# A nanobody against an Acinetobacter NIPSNAP family protein

The surface this nanobody covers on its target, a NIPSNAP family protein from Acinetobacter, runs from a helical face, across a loop and a short helical turn, to neighbouring β-strands.

Target sequence: MIYQLRIYTLKSKEAAQTYLKIWEKHVESLSKFNIKTHAVYLDQATECQVIALVSYEDRSDPNEVTKQYMNSSEFHKDMKGFDFSNFINVEEKILIESSFKLSN

Starting nanobody: EVQLVESGGGLVQAGGSLRLSCAASGFTLDDNLKYWYRQAPGKEREWVAAIVNDTYPEYADSVKGRFTISRDNSKNTVYLQMNSLKPEDTAVYYCNVVEIQPGLKFEQYWGQGTQVTVSS

The two are predicted to dock like this:
């Protein structure tokens, strides 16, 4: 799998909490595009960052699959009522999986 | 230069209709996310309607059944048809377009707004 860390910086704690709740919907909607969600967190220090770990199928193009997802009715329904001006910044990193495996 | 220009606002009596237009220049609306917002005096900006490509639109509960968002690709324009207008619909209406870019980036564009006033 191709792993990706996503860091969404929101303008306020309230915007971040709202976006964190939206991620409950994103978990299901992303899966319809073969994007698996492994974890979703809120940054403890500021509470203004939502952090997600996702993965794509091997040989996928993450940018193309994400563009298809973000143009979909599934994404649009998830984002209903959410103002995109709440986003200050979005960072992402494509990750190389380590050679060891985690149990549990 | 990327530009969004709203038009079609004005004064109308309660129960009347208006059609707002948002014409885009400098980019194509096709794959971009398209929204209408409104802001009444002394209130926070409120999301009103959204359309994604050619799929069905979404509406705020307060306008559902009365407002219709649509687009015309040949004119690079998004519309808001507002029927059965009420005094509480009085606001400045803004067009917002979000352009999706690689790496989870996006750009937002806003028009300057068009005033809608509904008299009782």
């Amino acid at each position: 799998m191709i792993y990706q860390l996503r860091i969404y910086t929101l303008k306020s704690k309230e915007a971040a909490q709202t976006y964190l709740k939206i991620w409950e919907k994103h978990v299901e909607s992303l899966s319809k595009f073969n994007i698996k969600t492994h974890a979703v967190y809120l940054d403890q220090a500021t509470e203004c960052q939502v952090i997600a770990l996702v993965s794509y199928e091997d040989r996928s193009d993450p940018n193309e699959v994400t563009k298809q997802y973000m143009n979909s009715s599934e994404f649009h329904k998830d984002m209903k009522g959410f103002d995109f001006s709440n986003f200050i910044n979005v960072e992402e990193k494509i990750l190389i999986e380590s050679s060891f495996k985690l149990s549990n | 230069e990327v530009q969004l220009v709203e038009s079609g606002g004005g004064l109308v009596q309660a129960g009347g209709s208006l059609r707002l237009s948002c014409a885009a220049s400098g980019f194509t609306l096709d794959d971009n996310l398209k929204y209408w917002y409104r802001q009444a005096p002394g209130k926070e900006r409120e999301w009103v309607a959204a359309i994604v490509n050619d799929t069905y639109p979404e509406y705020a509960d307060s306008v559902k059944g009365r407002f219709t968002i649509s687009r015309d690709n040949s004119k690079n324009t998004v519309y808001l048809q507002m029927n059965s207008l009420k005094p509480e619909d009085t606001a400045v209406y803004y067009c917002n377009v979000v352009e999706i870019q690689p790496g989870l980036k996006f750009e937002q564009y806003w028009g300057q707004g068009t005033q809608v006033t509904v008299s009782s």

Residues are numbered sequentially along each chain, without an antibody numbering scheme. All structures and binding effects are computed, not measured.

At the start, the binder's CDR2 lies against the target's N71, H76 and K77, and framework R45 forms a salt bridge with the target's D83. Binder L33, Y35, V98, F106 and Q108 surround the target's F84, and the tip of CDR3 reaches the strands. Each trial makes one mutation in the current lead, the best design so far.

## The CDR3 tip and the helical face

Trial 1 is L104Y, replacing a CDR3 leucine that packs against the target's R6, T66, V90 and E92. Predicted affinity is lower. Tyrosine keeps T66 and E92 but loses R6 and V90, although binder Y37 gains a hydrogen bond to the backbone of target F82. The large, polar-tipped ring probably fits this site poorly.

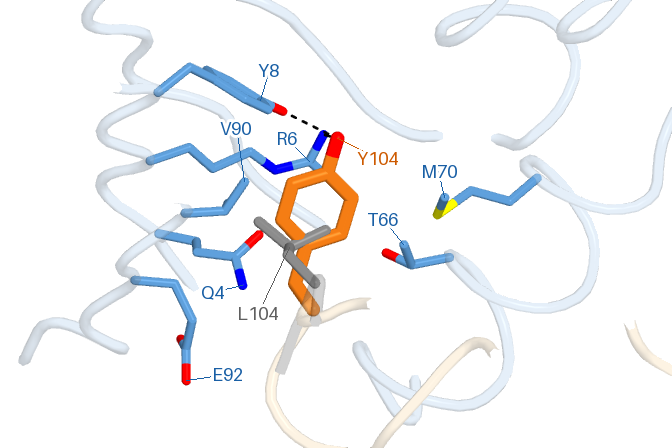
L104Y near the target's R6, T66, V90 and E92, with the old side chain gray, the new one orange and target residues blue. Dashes in these pictures mark polar contacts in a single prediction; the text goes by what most predictions agree on, which may be fewer bonds.

Trial 2, T55V, alters a CDR2 threonine that has no stable contact with the target. Predicted binding is essentially unchanged. Valine finds no partner either, and a backbone hydrogen bond from binder Y59 to target K80 disappears at no evident cost.

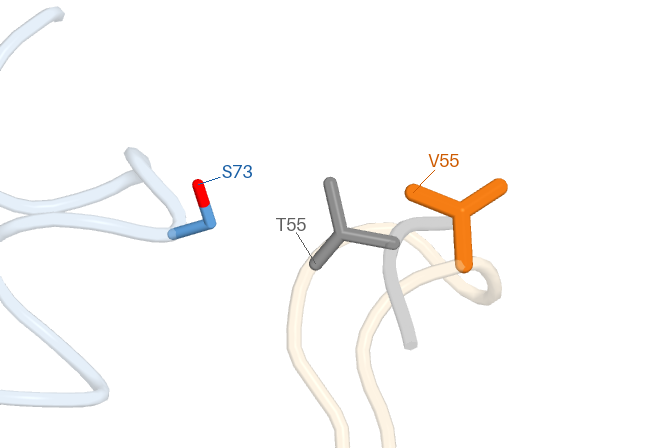
T55V beside the target's S73.

In trial 3, P102D replaces a CDR3 proline that only grazes the target's N63. The variant scores about level with the current lead. Aspartate packs against N63 and forms a salt bridge with target K67, which binder I100 now also touches. An exposed ion pair may barely repay the cost of shedding water.

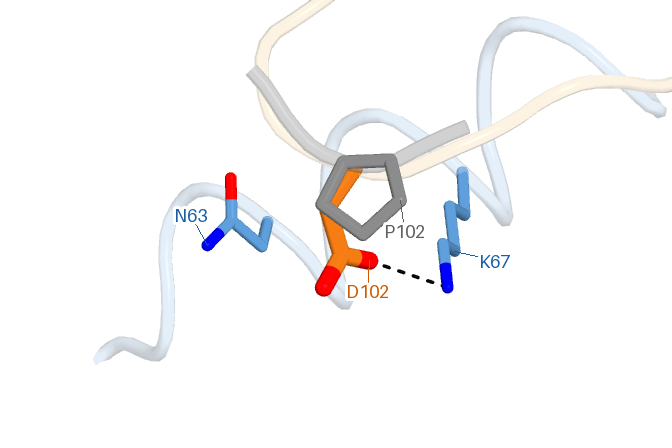
P102D with the target's N63 and K67.

Trial 4, Y59F, removes the hydroxyl from a CDR2 tyrosine whose backbone hydrogen-bonds to the target's K80. Predicted affinity holds steady. The bond persists, as is reasonable for one made by the main chain.

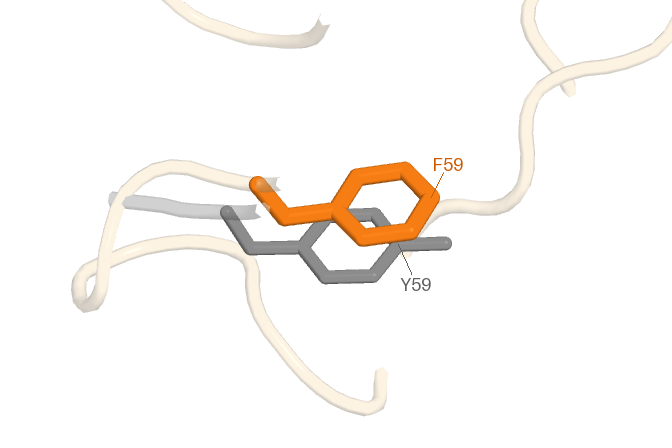
Y59F, with no target residue close enough to be drawn.

Trial 5 makes L33S in CDR1, where leucine packs on the target's F84. The predicted effect is neutral. Serine gives up that contact and hydrogen-bonds to target H76, so one interaction may offset the other.

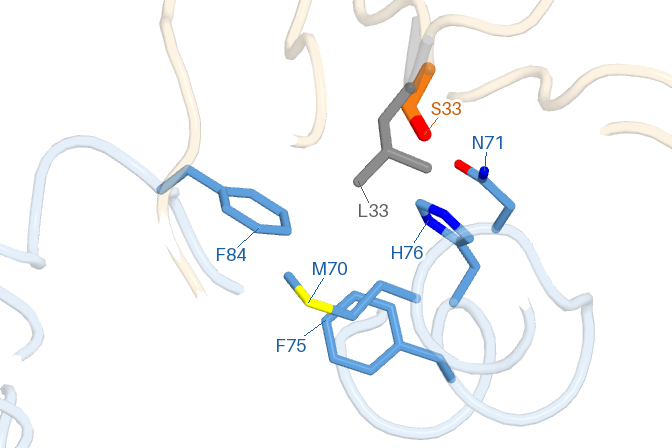
L33S among the target's M70, N71, F75, H76 and F84.

Trial 6, L104I, returns to the leucine resting on the target's R6, T66, V90 and E92. Binding is predicted to stay about the same. Isoleucine trades T66 for target Y8 and keeps the rest, while binder L33 leaves F84 and binder K105 loses its hydrogen bond to V90. A nonpolar side chain of the same size appears to serve equally well.

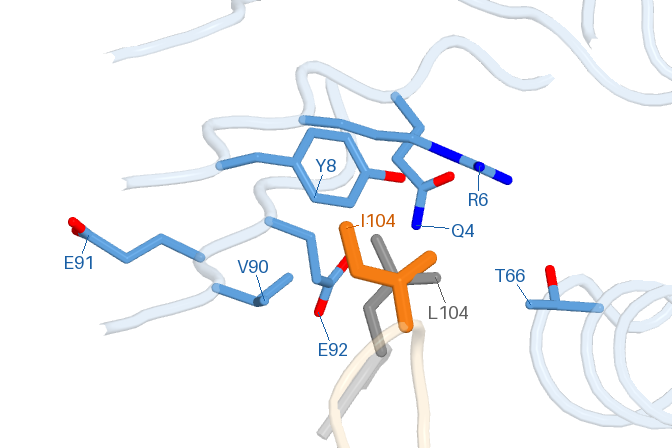
L104I near the target's R6, Y8, T66, V90 and E92.

Trial 7, V52L, enlarges a CDR2 valine that lies against the target's N71 and H76. Predicted affinity hardly moves. Leucine adds target S72, but binder Y59 loses its bond to K80. There seems to be room here, with little reward for filling it. The starting design is still the current lead.

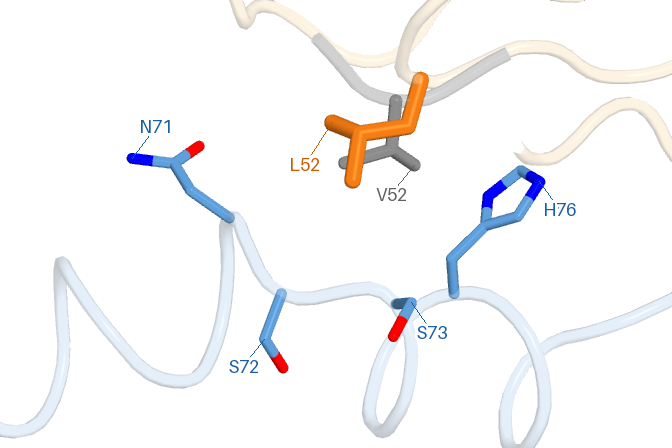
V52L with the target's N71, S72, S73 and H76.

## CDR3 along the strands and over F84

Trial 8 is K105L, at a lysine that hydrogen-bonds to the backbone of the target's V90. Predicted binding is reduced. Leucine only brushes V90, and a new contact between binder E58 and target H76 does not compensate. A strand's polar backbone probably offers little to a hydrocarbon side chain.

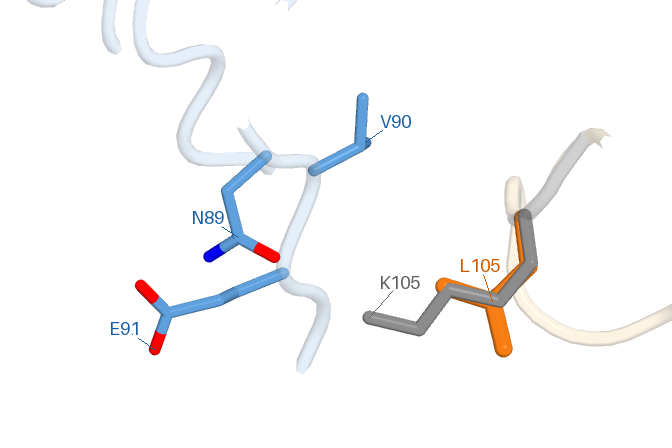
K105L beside the target's N89, V90 and E91.

Trial 9, K105F, puts an aromatic ring in place of the same lysine and its link to target V90. This variant scores below the current lead. Phenylalanine makes scant contact with V90, and binder V52 loses target N71. The position may prefer a flexible, polar residue, since losing the hydrogen bond alone need not be costly, as L104I showed.

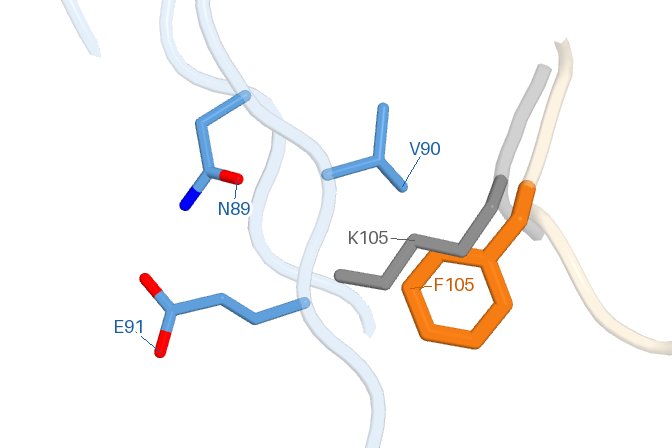
K105F beside the target's N89, V90 and E91.

In trial 10, L104R introduces a positive charge where leucine packs on the target's R6, T66, V90 and E92. Predicted affinity is far lower. No reliable binding pose emerges, so there are no contacts to interpret. Although E92 could in principle pair with arginine, crowding and repulsion from R6 may prevail.

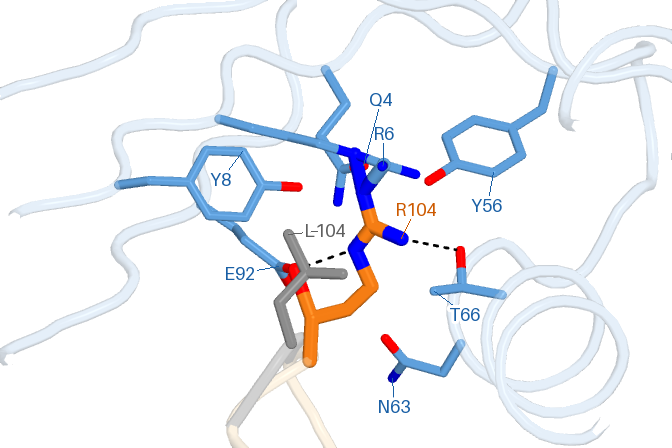
L104R with the target's R6, Y8, T66 and E92 among the surrounding residues.

Trial 11, L104K, replaces that leucine and its packing with a slimmer cation. The predicted effect is negative. Lysine makes no lasting contact, and the whole binder shifts. Its R45 loses the target's D83 and S85, which binder Y37 takes over, while binder W47 leaves K80 and binder Y56 meets H76. A long, positive side chain seems unable to settle beside R6.

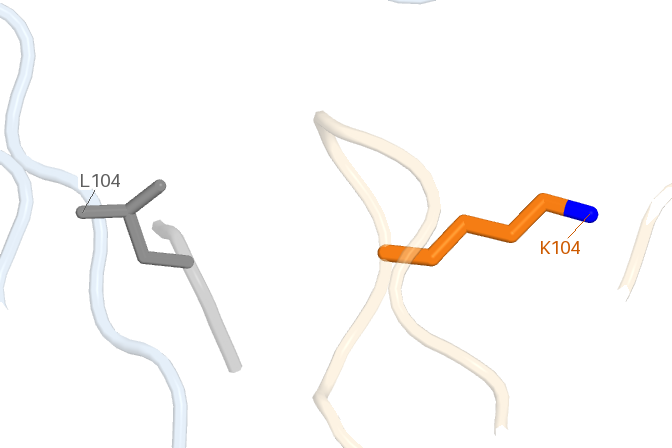
L104K, with the old binder laid onto the new pose and no target residue close enough to be drawn.

Trial 12, V98P, changes a valine at the base of CDR3 that packs on the target's F84. The mutation is expected to reduce affinity sharply. The model yields no trustworthy pose. Proline lacks a backbone NH and may disrupt the strand that supports CDR3, so the damage could extend well beyond F84.

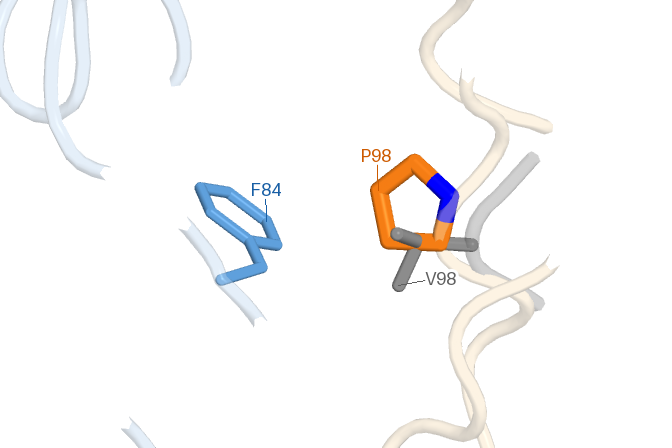
V98P next to the target's F84.

## From H76 and K80 to the strand edge

Trial 13, E58D, shortens a CDR2 glutamate that makes only glancing contact with the target's H76, K77 and K80. Predicted affinity is higher. Aspartate packs against H76 and K80, hydrogen-bonding to the first and forming a salt bridge with the second, and binder Y56 also packs on H76. The shorter chain probably holds the same charge in a better position. E58D joins the current lead.

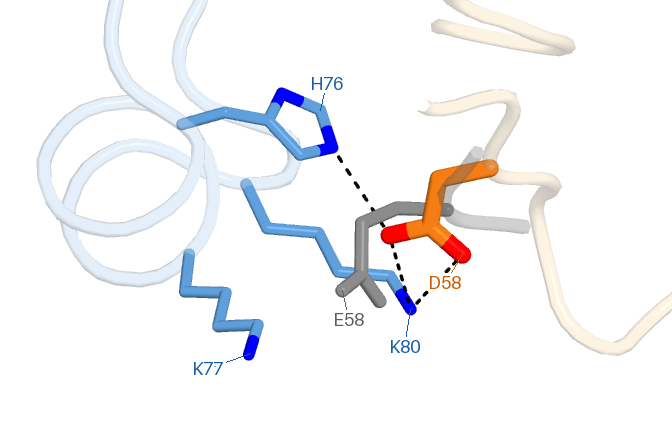
E58D facing the target's H76, K77 and K80.

Trial 14 adds L104P, again replacing the leucine that contacts the target's R6, T66, V90 and E92. Predicted binding is improved. Proline keeps all but T66, binder F106 gains the target's M70 and V90, and binder Y37 bonds to the backbone of F82. Meanwhile the binder's L33 leaves F84, its Y56 no longer packs on K77, and its K105 loses the hydrogen bond to V90. The compact ring may preserve nonpolar packing while stiffening the loop in a useful shape. The current lead becomes E58D/L104P.

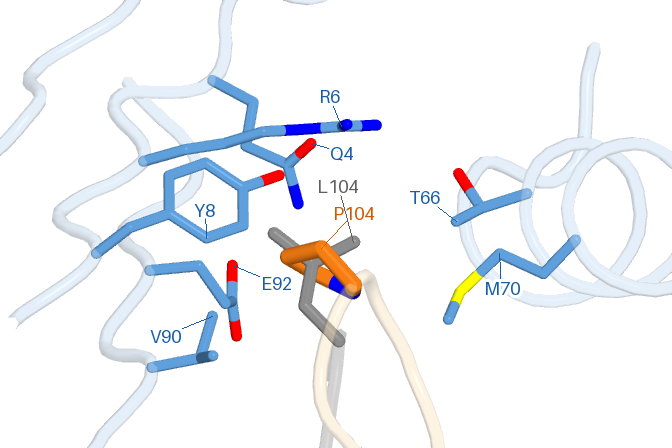
L104P near the target's R6, T66, M70, V90 and E92.

Trial 15 is L33V, at a leucine that now only skims the target's M70, N71 and F75. Predicted affinity falls. Valine retains just a light touch on M70, and binder D58 loses its hydrogen bond to H76. On the other hand, binder N53 bonds to the backbone of target N71, and binder K64 moves away from the like-charged K80. The lost D58 bond may matter, but these contacts do not clearly explain the result. Size alone is doubtful, since serine was tolerated in the starting design.

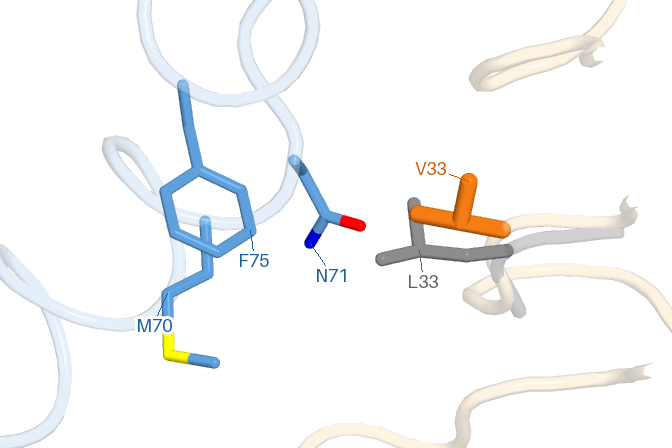
L33V near the target's M70, N71 and F75.

In trial 16, Q108N shortens a CDR3 glutamine that packs on the target's F84 and hydrogen-bonds to the backbone of F84 and S85. The change is expected to enhance affinity. Asparagine gives up those backbone bonds but still packs on F84 and forms a hydrogen bond with S85. Binder W110 switches from packing on S85 to hydrogen-bonding with it, binder L33 returns to F84, and the backbone of binder D31 bonds to target N71. The recently gained Y37–F82 and F106–M70 contacts are lost. The shorter amide may let the binder seat more snugly, and it is carried forward.

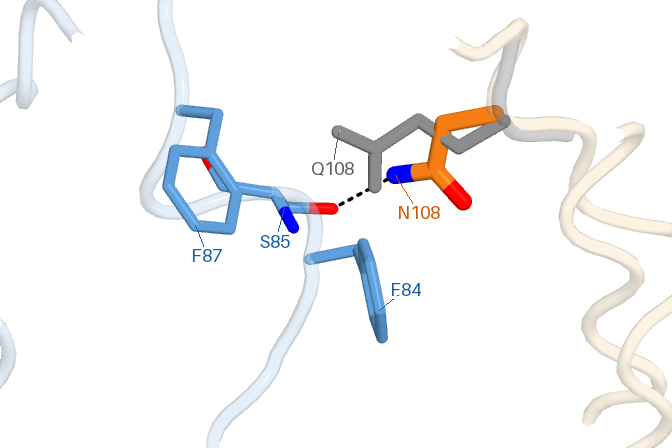
Q108N with the target's F84, S85 and F87.

Trial 17, F106Y, adds a hydroxyl to a CDR3 ring packed against the target's F84, F87 and V90. The variant scores below the current lead and is not kept. Tyrosine touches the same residues, so the contacts do not explain the drop. One possibility is the cost of placing an unpartnered hydroxyl in a nonpolar site.

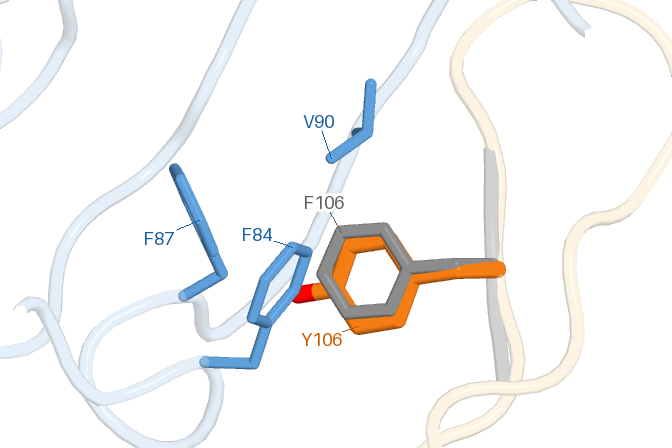
F106Y against the target's F84, F87 and V90.

## The interface as a whole

The best design is E58D/L104P/Q108N. Its predicted binding is far better than that of the starting nanobody, and its interface is modelled with confidence.

Final nanobody: EVQLVESGGGLVQAGGSLRLSCAASGFTLDDNLKYWYRQAPGKEREWVAAIVNDTYPDYADSVKGRFTISRDNSKNTVYLQMNSLKPEDTAVYYCNVVEIQPGPKFENYWGQGTQVTVSS

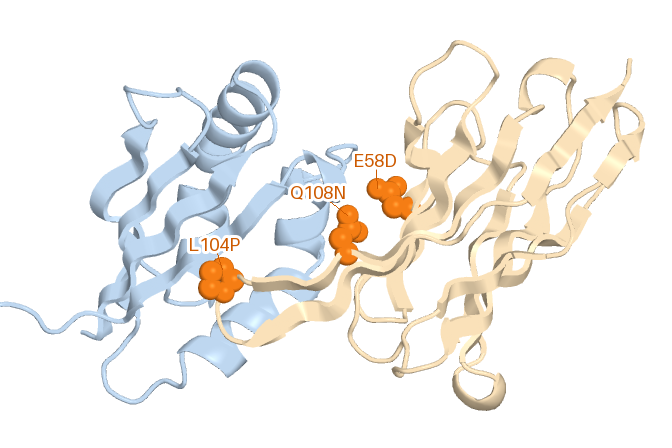
The final complex, with the target pale blue, the binder pale orange and side chains that differ from the start as orange spheres.

The predictions favor a nonpolar core around the target's F84, F87 and V90, with phenylalanine at binder position 106 and valine retained at 98. At 104, facing the target's R6, V90 and E92, they favor a compact nonpolar residue, proline above leucine or isoleucine. Short polar side chains suit the edges: aspartate at 58 for the target's H76 and K80, and asparagine at 108 for S85. The binder's Y35, Y37, R45 and W47 cover the target from K80 to S85 in both the starting and final models, though none was mutated.

The changes tried at binder positions 52, 55, 59 and 102 make little predicted difference, even when they add a salt bridge. The predictions argue against a positive charge or tyrosine at 104, proline at 98, hydrophobic replacements for K105, valine at 33 and a hydroxyl on the ring at 106.